Scientist: The starting design is a 94-residue minibinder with this sequence: SKKEEEKAEKEFEKLLKLMEELVERLEENGEMNEEFRREFREEYREMRKIARRLRKTASPEFQEEMHKELKKAFKEIFDNPAPGDEPFFEFERR
Its target is a bacterial Immunity protein 30 domain-containing protein: MDKNNHIQQLINSRKLSTNEEYELFEGALQALHMSISIDDIADICKAFCDDTKDDEVMFGIIHLIEQLQGEEYLKTIAICTPDMKDAHDWAMTLNKRIINSQKYFEKYIEIIGELEKDYKEKILKLLVDVKNDNPKRFGNKIDMLIERTE

Folding the sequences together gives this model.
């Protein structure tokens, strides 16, 4: 089975507005389980959709990609999520999960600080959106991150 | 049947209110702990089963309201990593 065909199946069914789309989406998640690598994350993230009718099923993408925990995962998320134009809420969620992780937040700051200027500016702009979405929860952490990464 | 649909809609609304109360407790305490996550996951799983049934039969207007309220109610789960490396939610396997 071609991994790229399963990723395209996720993308094509991401609205999750019919039972057929649900079956196609869940089937693709099952087929991709244990078979993806870091290089696949950017393409898989194209399956996120703010207009989806079933956020819980779509959350399965997070389960899939978070299996690849580590510095490469964090760097990929920092580069990919600012470009998720029709999935801005999901882009914020992926970042909120990292910020709320005691295990990974410090490393995420280091990774963002080492990004080239254009990539750094894009992720910092998205993180301001995260701050504005819940200032009580994320404001202090994001202010510190911005200060440390310039 | 129509009666079963109305019962499911009422059950969804009841569970939604319970979830809103749980979220309010989380916001007052500031962090999601393991016991809350376990409790919340059980209720979320039940709401998901009911929502899937209603997606087939409820009016488009109720489905849209249901989707919006589910997203709002579960935001804290979505924004927080699972404890350790284990997945926070389980997929239906059958």
């Amino acid at each position: 089975m071609d991994k790229n065909n399963h990723i395209q199946q996720l993308i094509n069914s991401r609205k999750l507005s019919t039972n057929e789309e649900y079956e196609l989406f869940e089937g693709a998640l099952q087929a991709l389980h244990m078979s993806i690598s870091i290089d696949d994350i950017a393409d898989i993230c194209k399956a996120f959709c703010d207009d989806t009718k079933d956020d819980e099923v779509m959350f399965g993408i997070i389960h899939l990609i978070e299996q690849l925990q580590g510095e490469e995962y964090l760097k990929t998320i920092a580069i990919c999520t600012p470009d998720m134009k029709d999935a801005h809420d999901w882009a914020m969620t992926l970042n909120k999960r990292i910020i709320n992780s005691q295990k990974y937040f410090e490393k995420y700051i280091e990774i963002i600080g080492e990004l080239e200027k254009d990539y750094k500016e894009k992720i910092l702009k998205l993180l301001v959106d995260v701050k504005n979405d819940n200032p009580k929860r994320f404001g202090n952490k994001i202010d510190m991150l911005i200060e440390r990464t310039e | 049947s129509k009666k079963e649909e109305e019962k499911a809609e009422k059950e969804f609304e009841k569970l939604l209110k319970l979830m809103e109360e749980l979220v309010e407790r989380l916001e007052e305490n500031g962090e999601m702990n393991e016991e809350f996550r376990r409790e919340f996951r059980e209720e979320y799983r039940e709401m998901r089963k009911i929502a899937r049934r209603l997606r087939k039969t409820a009016s488009p207007e109720f489905q849209e309201e249901m989707h919006k309220e589910l997203k709002k109610a579960f935001k804290e789960i979505f924004d927080n990593p699972a404890p350790g490396d284990e997945p926070f939610f389980e997929f239906e396997r059958r």
How does the binder sit?

Colleague: Its second helix offers Arg48, Arg52 and Arg55 to the target's acidic Glu26, Asp54 and Glu56. From its third helix, Phe78 rests against target Asp55, Phe59 and Trp90, and the following loop runs past target Arg97, Asn100 and His63. All structures here are predictions, and every outcome is computed from them rather than measured.

Scientist: Each replacement is in the binder. What does p.Phe74Trp do, where the third-helix phenylalanine has no consistent contact with the target?

Colleague: It is predicted to stabilize the complex greatly and becomes the running best. Tryptophan lies against target Asp55 and Glu56, its larger ring probably spanning a gap. The binder also shifts, bringing its Tyr44 to target Glu56 and its Arg52 to target Glu26, so the benefit may be distributed.

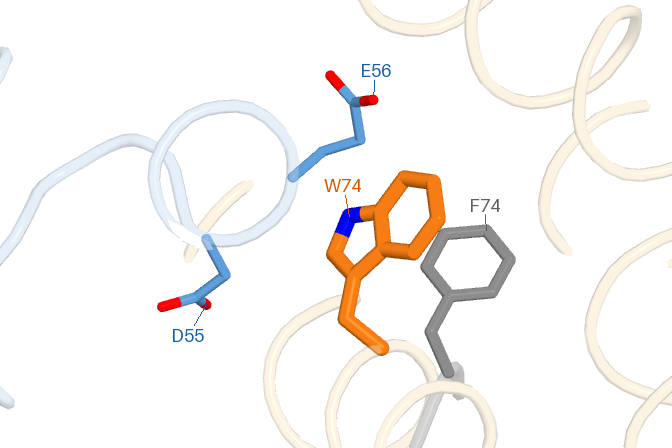
The p.Phe74Trp site with target Asp55 and Glu56, showing the old side chain in gray, the new in orange and target residues in blue. Each close-up shows one of several predicted models, with close polar atoms joined by dashes; the description keeps to bonds found in a majority of the models.

Scientist: In the loop, Phe91 leans on target His63. What about p.Phe91Tyr?

Colleague: The mutant ranks about level with the running best and is not kept. Tyrosine reaches target Leu29 and His33 as well as His63, but touching more residues brings no evident benefit.

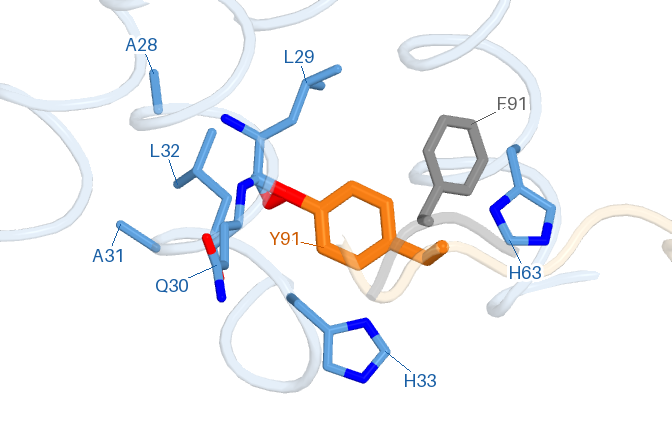
The p.Phe91Tyr site with target Leu29, His33 and His63.

Scientist: Phe78 contacts target Asp55, Glu56, Phe59 and Trp90, and its backbone bonds to Arg97. How does p.Phe78Tyr fare?

Colleague: It ranks far lower. Tyrosine retains most of those contacts and hydrogen-bonds to the target's Glu56 backbone, but binder Tyr44 and Arg52 lose their links to that glutamate. Accommodating the hydroxyl seems to disturb the surrounding polar network.

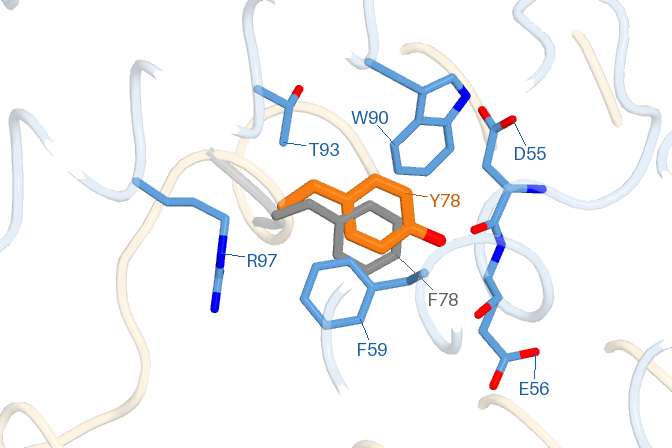
The p.Phe78Tyr site with target Asp55, Glu56, Phe59 and Trp90.

Scientist: Loop residue Glu86 has no regular partner on the target. What happens with p.Glu86Ile?

Colleague: This mutant ranks higher and takes over as the running best, with Trp74 retained. Isoleucine settles against target Phe59 and His63, and its backbone hydrogen-bonds to His63. A branched hydrocarbon probably suits those rings better than a carboxylate, which is costly to take out of water.

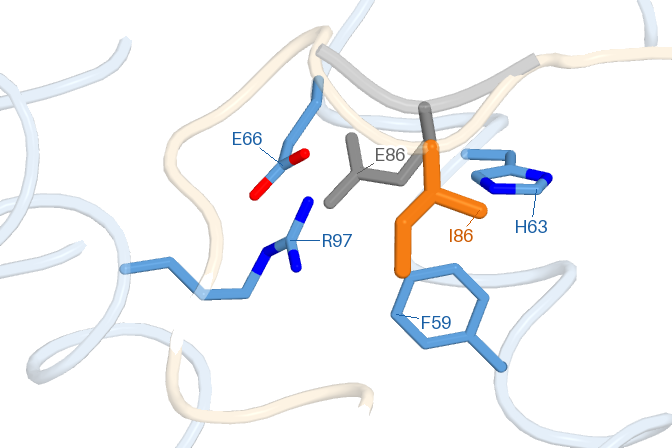
The p.Glu86Ile site with target Phe59 and His63.

Scientist: Glu92, further along the loop, also lacks a regular partner. And p.Glu92Phe?

Colleague: That is predicted to destabilize the complex. The new ring meets target Leu29 and Gln30, while binder Phe91 loses its own contact with Gln30. The neighbouring rings may compete for the same surface.

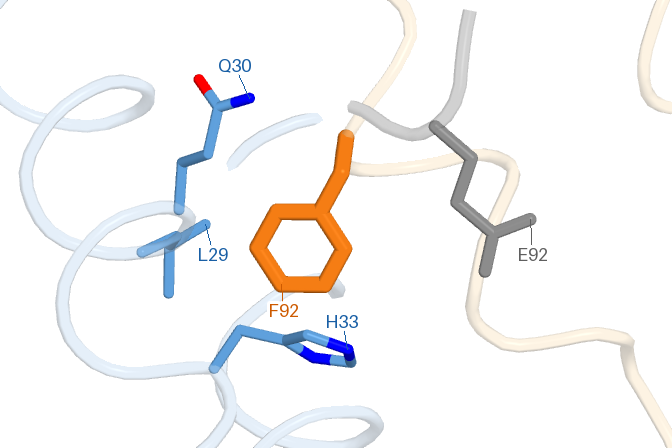
The p.Glu92Phe site with target Leu29, Gln30 and His33, with the old binder laid onto the new pose.

Scientist: In the third helix, Lys75 hydrogen-bonds to target Thr93. Where does p.Lys75Met rank?

Colleague: Essentially alongside the running best, so lysine stays. Methionine rests against target Trp90 instead, perhaps trading a polar contact for a nonpolar one of similar worth.

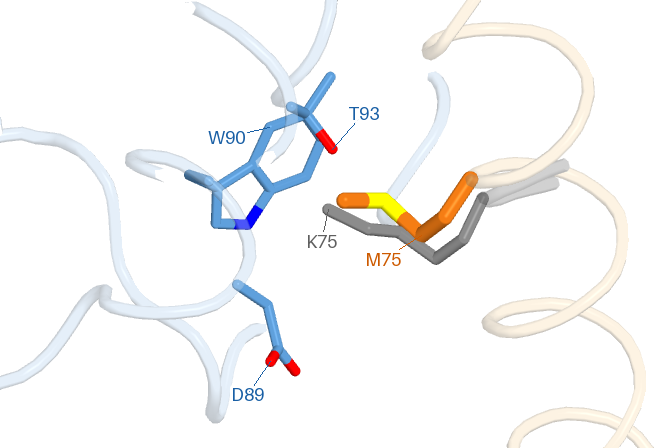
The p.Lys75Met site with target Asp89, Trp90 and Thr93.

Scientist: Lys71, in the same helix, forms a salt bridge with target Asp55 and bonds to the Asp50 backbone. What comes of p.Lys71Glu?

Colleague: The mutant ranks much lower, and the prediction cannot place the binder reliably. There are no trustworthy new contacts to read, but putting a negative charge beside those aspartates would plausibly turn attraction into repulsion.

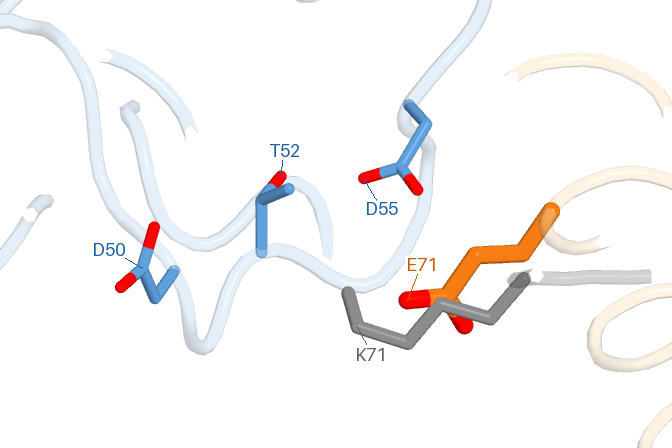
The p.Lys71Glu site with target Asp50, Thr52 and Asp55.

Scientist: Loop residue Pro83 sits against target Glu66, Gln69 and Arg97. What does p.Pro83Gln do?

Colleague: It is predicted to destabilize the complex severely. Glutamine only grazes Arg97, the binder shifts, and its Asn80 loses a backbone bond to target Asn100. Proline probably supplies both a compact contact surface and a restraint on the loop's shape.

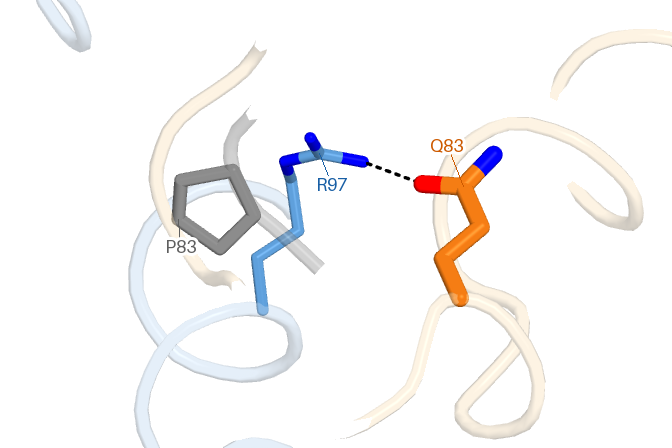
The p.Pro83Gln site with target Arg97, with the old binder laid onto the new pose.

Scientist: On the second helix, Arg52 pairs with target Glu26 and Glu56 and hydrogen-bonds to Tyr22. How about p.Arg52Lys?

Colleague: It ranks lower. Lysine holds no lasting contact, although binder Arg48 picks up target Glu26. Charge alone appears insufficient: arginine's longer reach and broad guanidinium group can engage several partners at once.

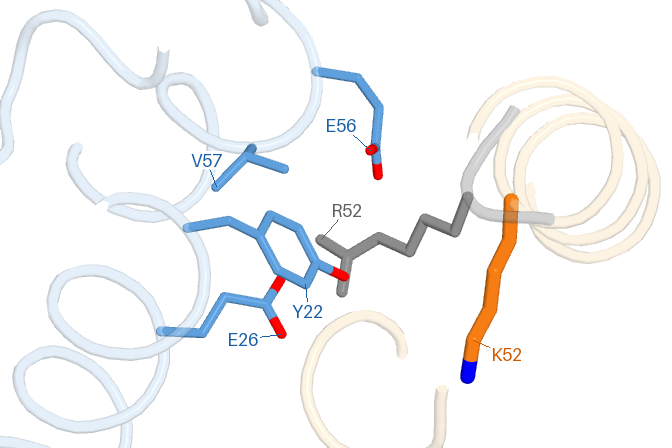
The p.Arg52Lys site with target Tyr22, Glu26 and Glu56.

Scientist: Asn80 ends the third helix, bonding to target Arg137 and, through its backbone, to Asn100. What follows from p.Asn80Pro?

Colleague: A steep fall in rank, with no dependable placement of the binder. Proline lacks both the side-chain amide and a backbone NH, and it may distort the turn into the loop, though so uncertain a structure cannot settle the cause.

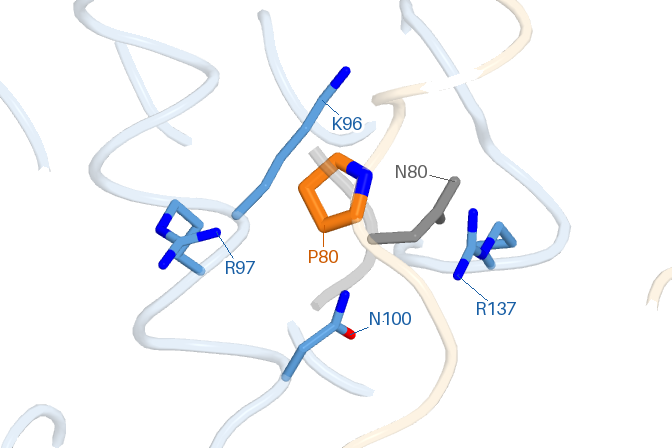
The p.Asn80Pro site with target Arg97, Asn100 and Arg137.

Scientist: Next door, Asp79 pairs with target Lys96 and bonds to Thr93 and Asn100, while lying near the like-charged Asp133. What about p.Asp79Tyr?

Colleague: The replacement is predicted to destabilize the complex. Tyrosine contacts target Lys96 and Phe138, bonds to Asn134 and keeps the backbone link to Asn100. However, the salt bridge and Thr93 bond disappear, and binder Asn80 loses contacts too. Those losses apparently outweigh any relief from repulsion.

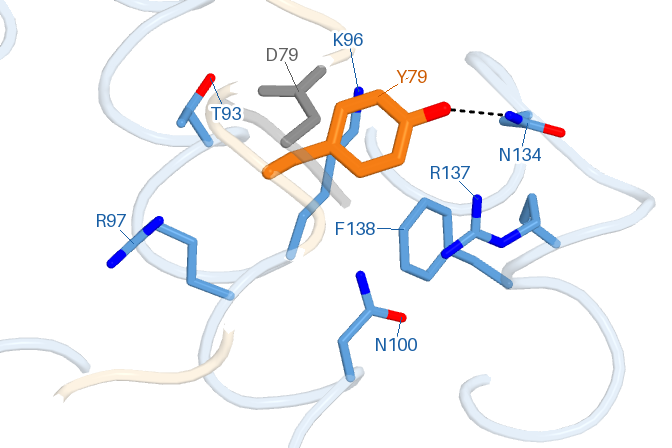
The p.Asp79Tyr site with target Thr93, Lys96, Asn134 and Phe138.

Scientist: Tyr44, on the second helix, hydrogen-bonds to target Glu56. How does p.Tyr44Glu compare?

Colleague: It ranks far below the running best. Glutamate merely brushes target Phe59, the binder moves, and its Arg48 and Arg52 lose salt bridges. Losing the tyrosine could explain that, as could adding negative charge near target Glu56.

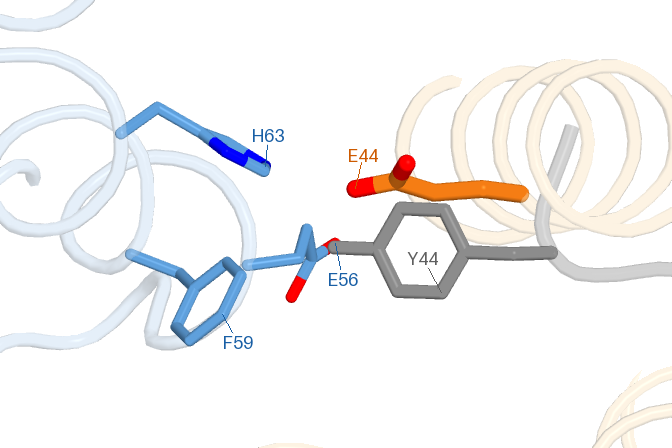
The p.Tyr44Glu site with target Glu56, Phe59 and His63.

Scientist: And p.Tyr44Ala, replacing that same partner of target Glu56?

Colleague: Here too the predicted destabilization is large. Alanine makes no lasting contact, and binder Asn80 loses its backbone bond to target Asn100. Since alanine is neutral, repulsion cannot explain both mutants. Tyrosine itself seems to matter, through its bulk, its hydroxyl or both.

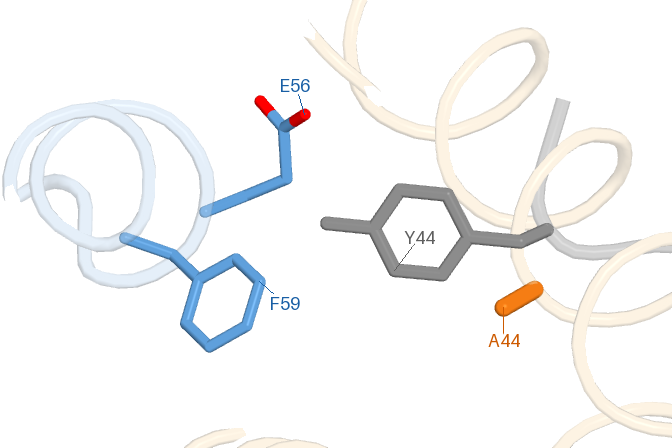
The p.Tyr44Ala site with target Glu56 and Phe59.

Scientist: Back at Arg52, which links target Tyr22, Glu26 and Glu56, what does p.Arg52Val give?

Colleague: A lower rank. Short, nonpolar valine engages none of them, and binder Arg48 again picks up target Glu26. Lysine and valine both fall short, which points to arginine's reach and hydrogen-bonding geometry.

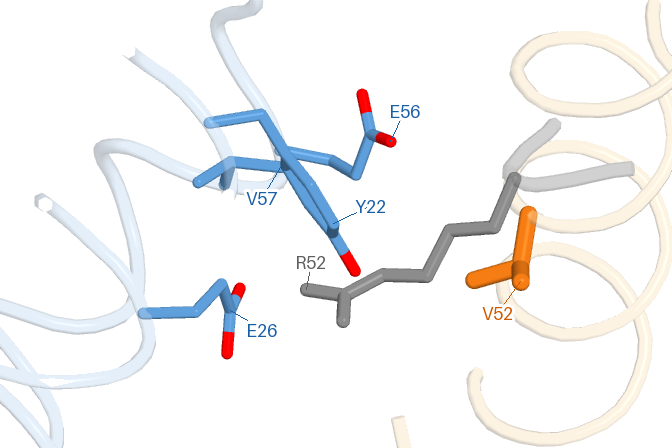
The p.Arg52Val site with target Tyr22, Glu26 and Glu56.

Scientist: A turn further on, Arg55 lies against target Tyr22. What is predicted for p.Arg55Met?

Colleague: It is expected to destabilize the complex substantially. Methionine stays clear of the target, and binder Tyr44 and His67 lose hydrogen bonds. Arginine may offer a favourable cation–π interaction with the ring, plus attraction to the acidic surroundings, though the local contact alone hardly explains so large a drop.

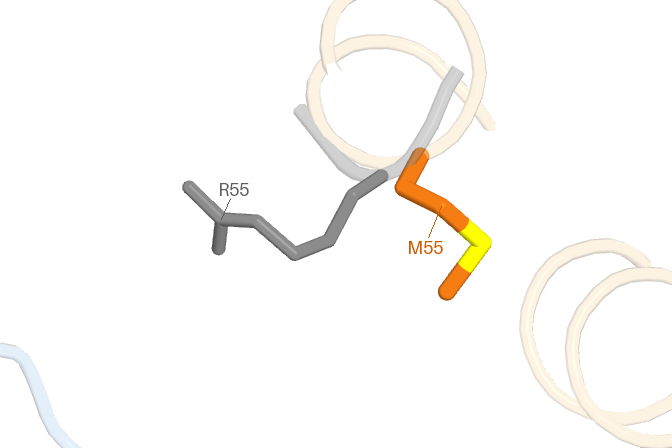
The p.Arg55Met site, with the old binder laid onto the new pose and no target residue close enough to be drawn.

Scientist: What about p.Arg55Tyr, at that same contact with target Tyr22?

Colleague: This mutant ranks lower, though the drop is smaller than with methionine. Tyrosine only skims target Lys53 and Asp54, and binder Arg52 loses its bridge to target Glu26. Neither neutral replacement keeps the Tyr22 contact, consistent with a preference for a long, positive side chain.

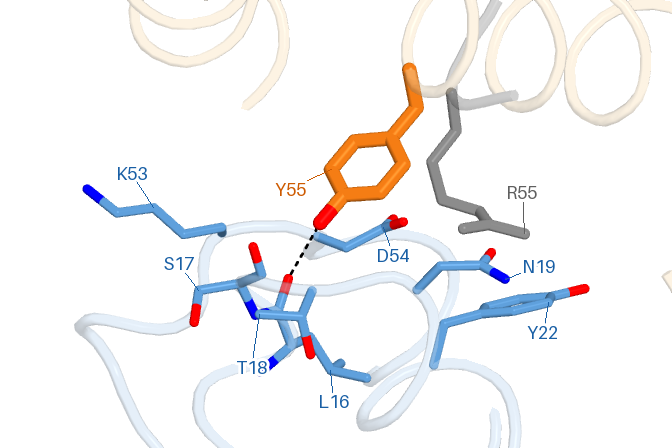
The p.Arg55Tyr site with target Tyr22, Lys53 and Asp54.

Scientist: At the start of the loop, Pro81 makes only glancing contact with target Arg97 and Asn100. How does p.Pro81Thr fare?

Colleague: It is predicted to stabilize the complex and becomes the running best. Threonine hydrogen-bonds to Arg97 and, through its backbone, to Asn100, probably helped by the hydroxyl and NH that proline lacks. Binder Asn80 gives up its own Asn100 bond, and Tyr44 loses its bond to target Glu56, so that tyrosine's value may lie beyond its hydroxyl.

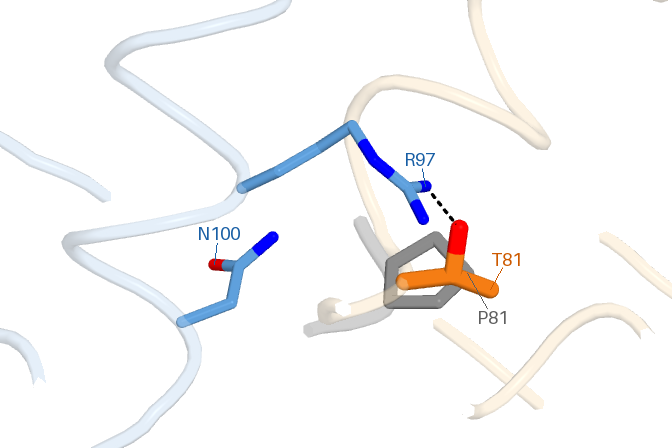
The p.Pro81Thr site with target Arg97 and Asn100.

Scientist: Which design comes out best overall?

Colleague: The one combining p.Phe74Trp, p.Glu86Ile and p.Pro81Thr, which ranks far above the start and has a confidently predicted interface. Its sequence is: SKKEEEKAEKEFEKLLKLMEELVERLEENGEMNEEFRREFREEYREMRKIARRLRKTASPEFQEEMHKELKKAWKEIFDNTAPGDIPFFEFERR

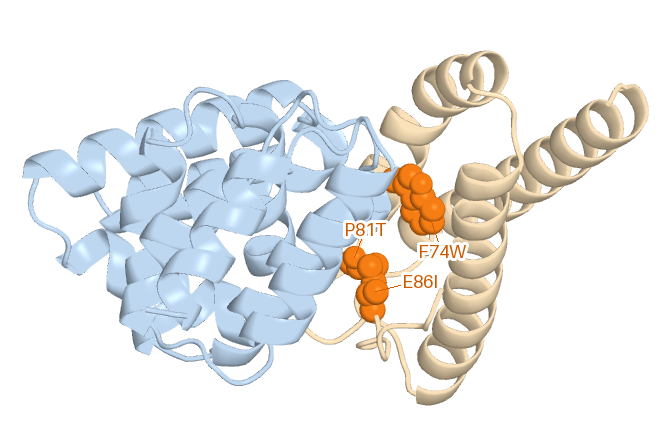
The whole final complex, with the target in pale blue, the binder in pale orange and side chains that differ from the start as orange spheres.

Scientist: So what does this target want from a binder?

Colleague: The predictions favor a fitted nonpolar core: binder Trp74 against target Asp55 and Glu56, Phe78 against Phe59 and Trp90, and Ile86 beside Phe59 and His63. Around it they favor positive side chains, with binder Lys71 at target Asp55, Arg52 between Glu26 and Glu56, and Arg55 against Tyr22. Tyrosine is preferred at binder position 44.

Along the target's Lys96, Arg97, Asn100 and Arg137, they favor the binder's polar Asp79, Asn80 and Thr81, followed by a compact, rigid Pro83. Binder positions 75 and 91 tolerate the alternatives tried.

They disfavor acids facing the acidic patch, substitutes for Arg52 or Arg55, a hydroxyl on Phe78, proline at 80, and aromatic rings at 79 or 92, where new contacts come at the expense of existing ones.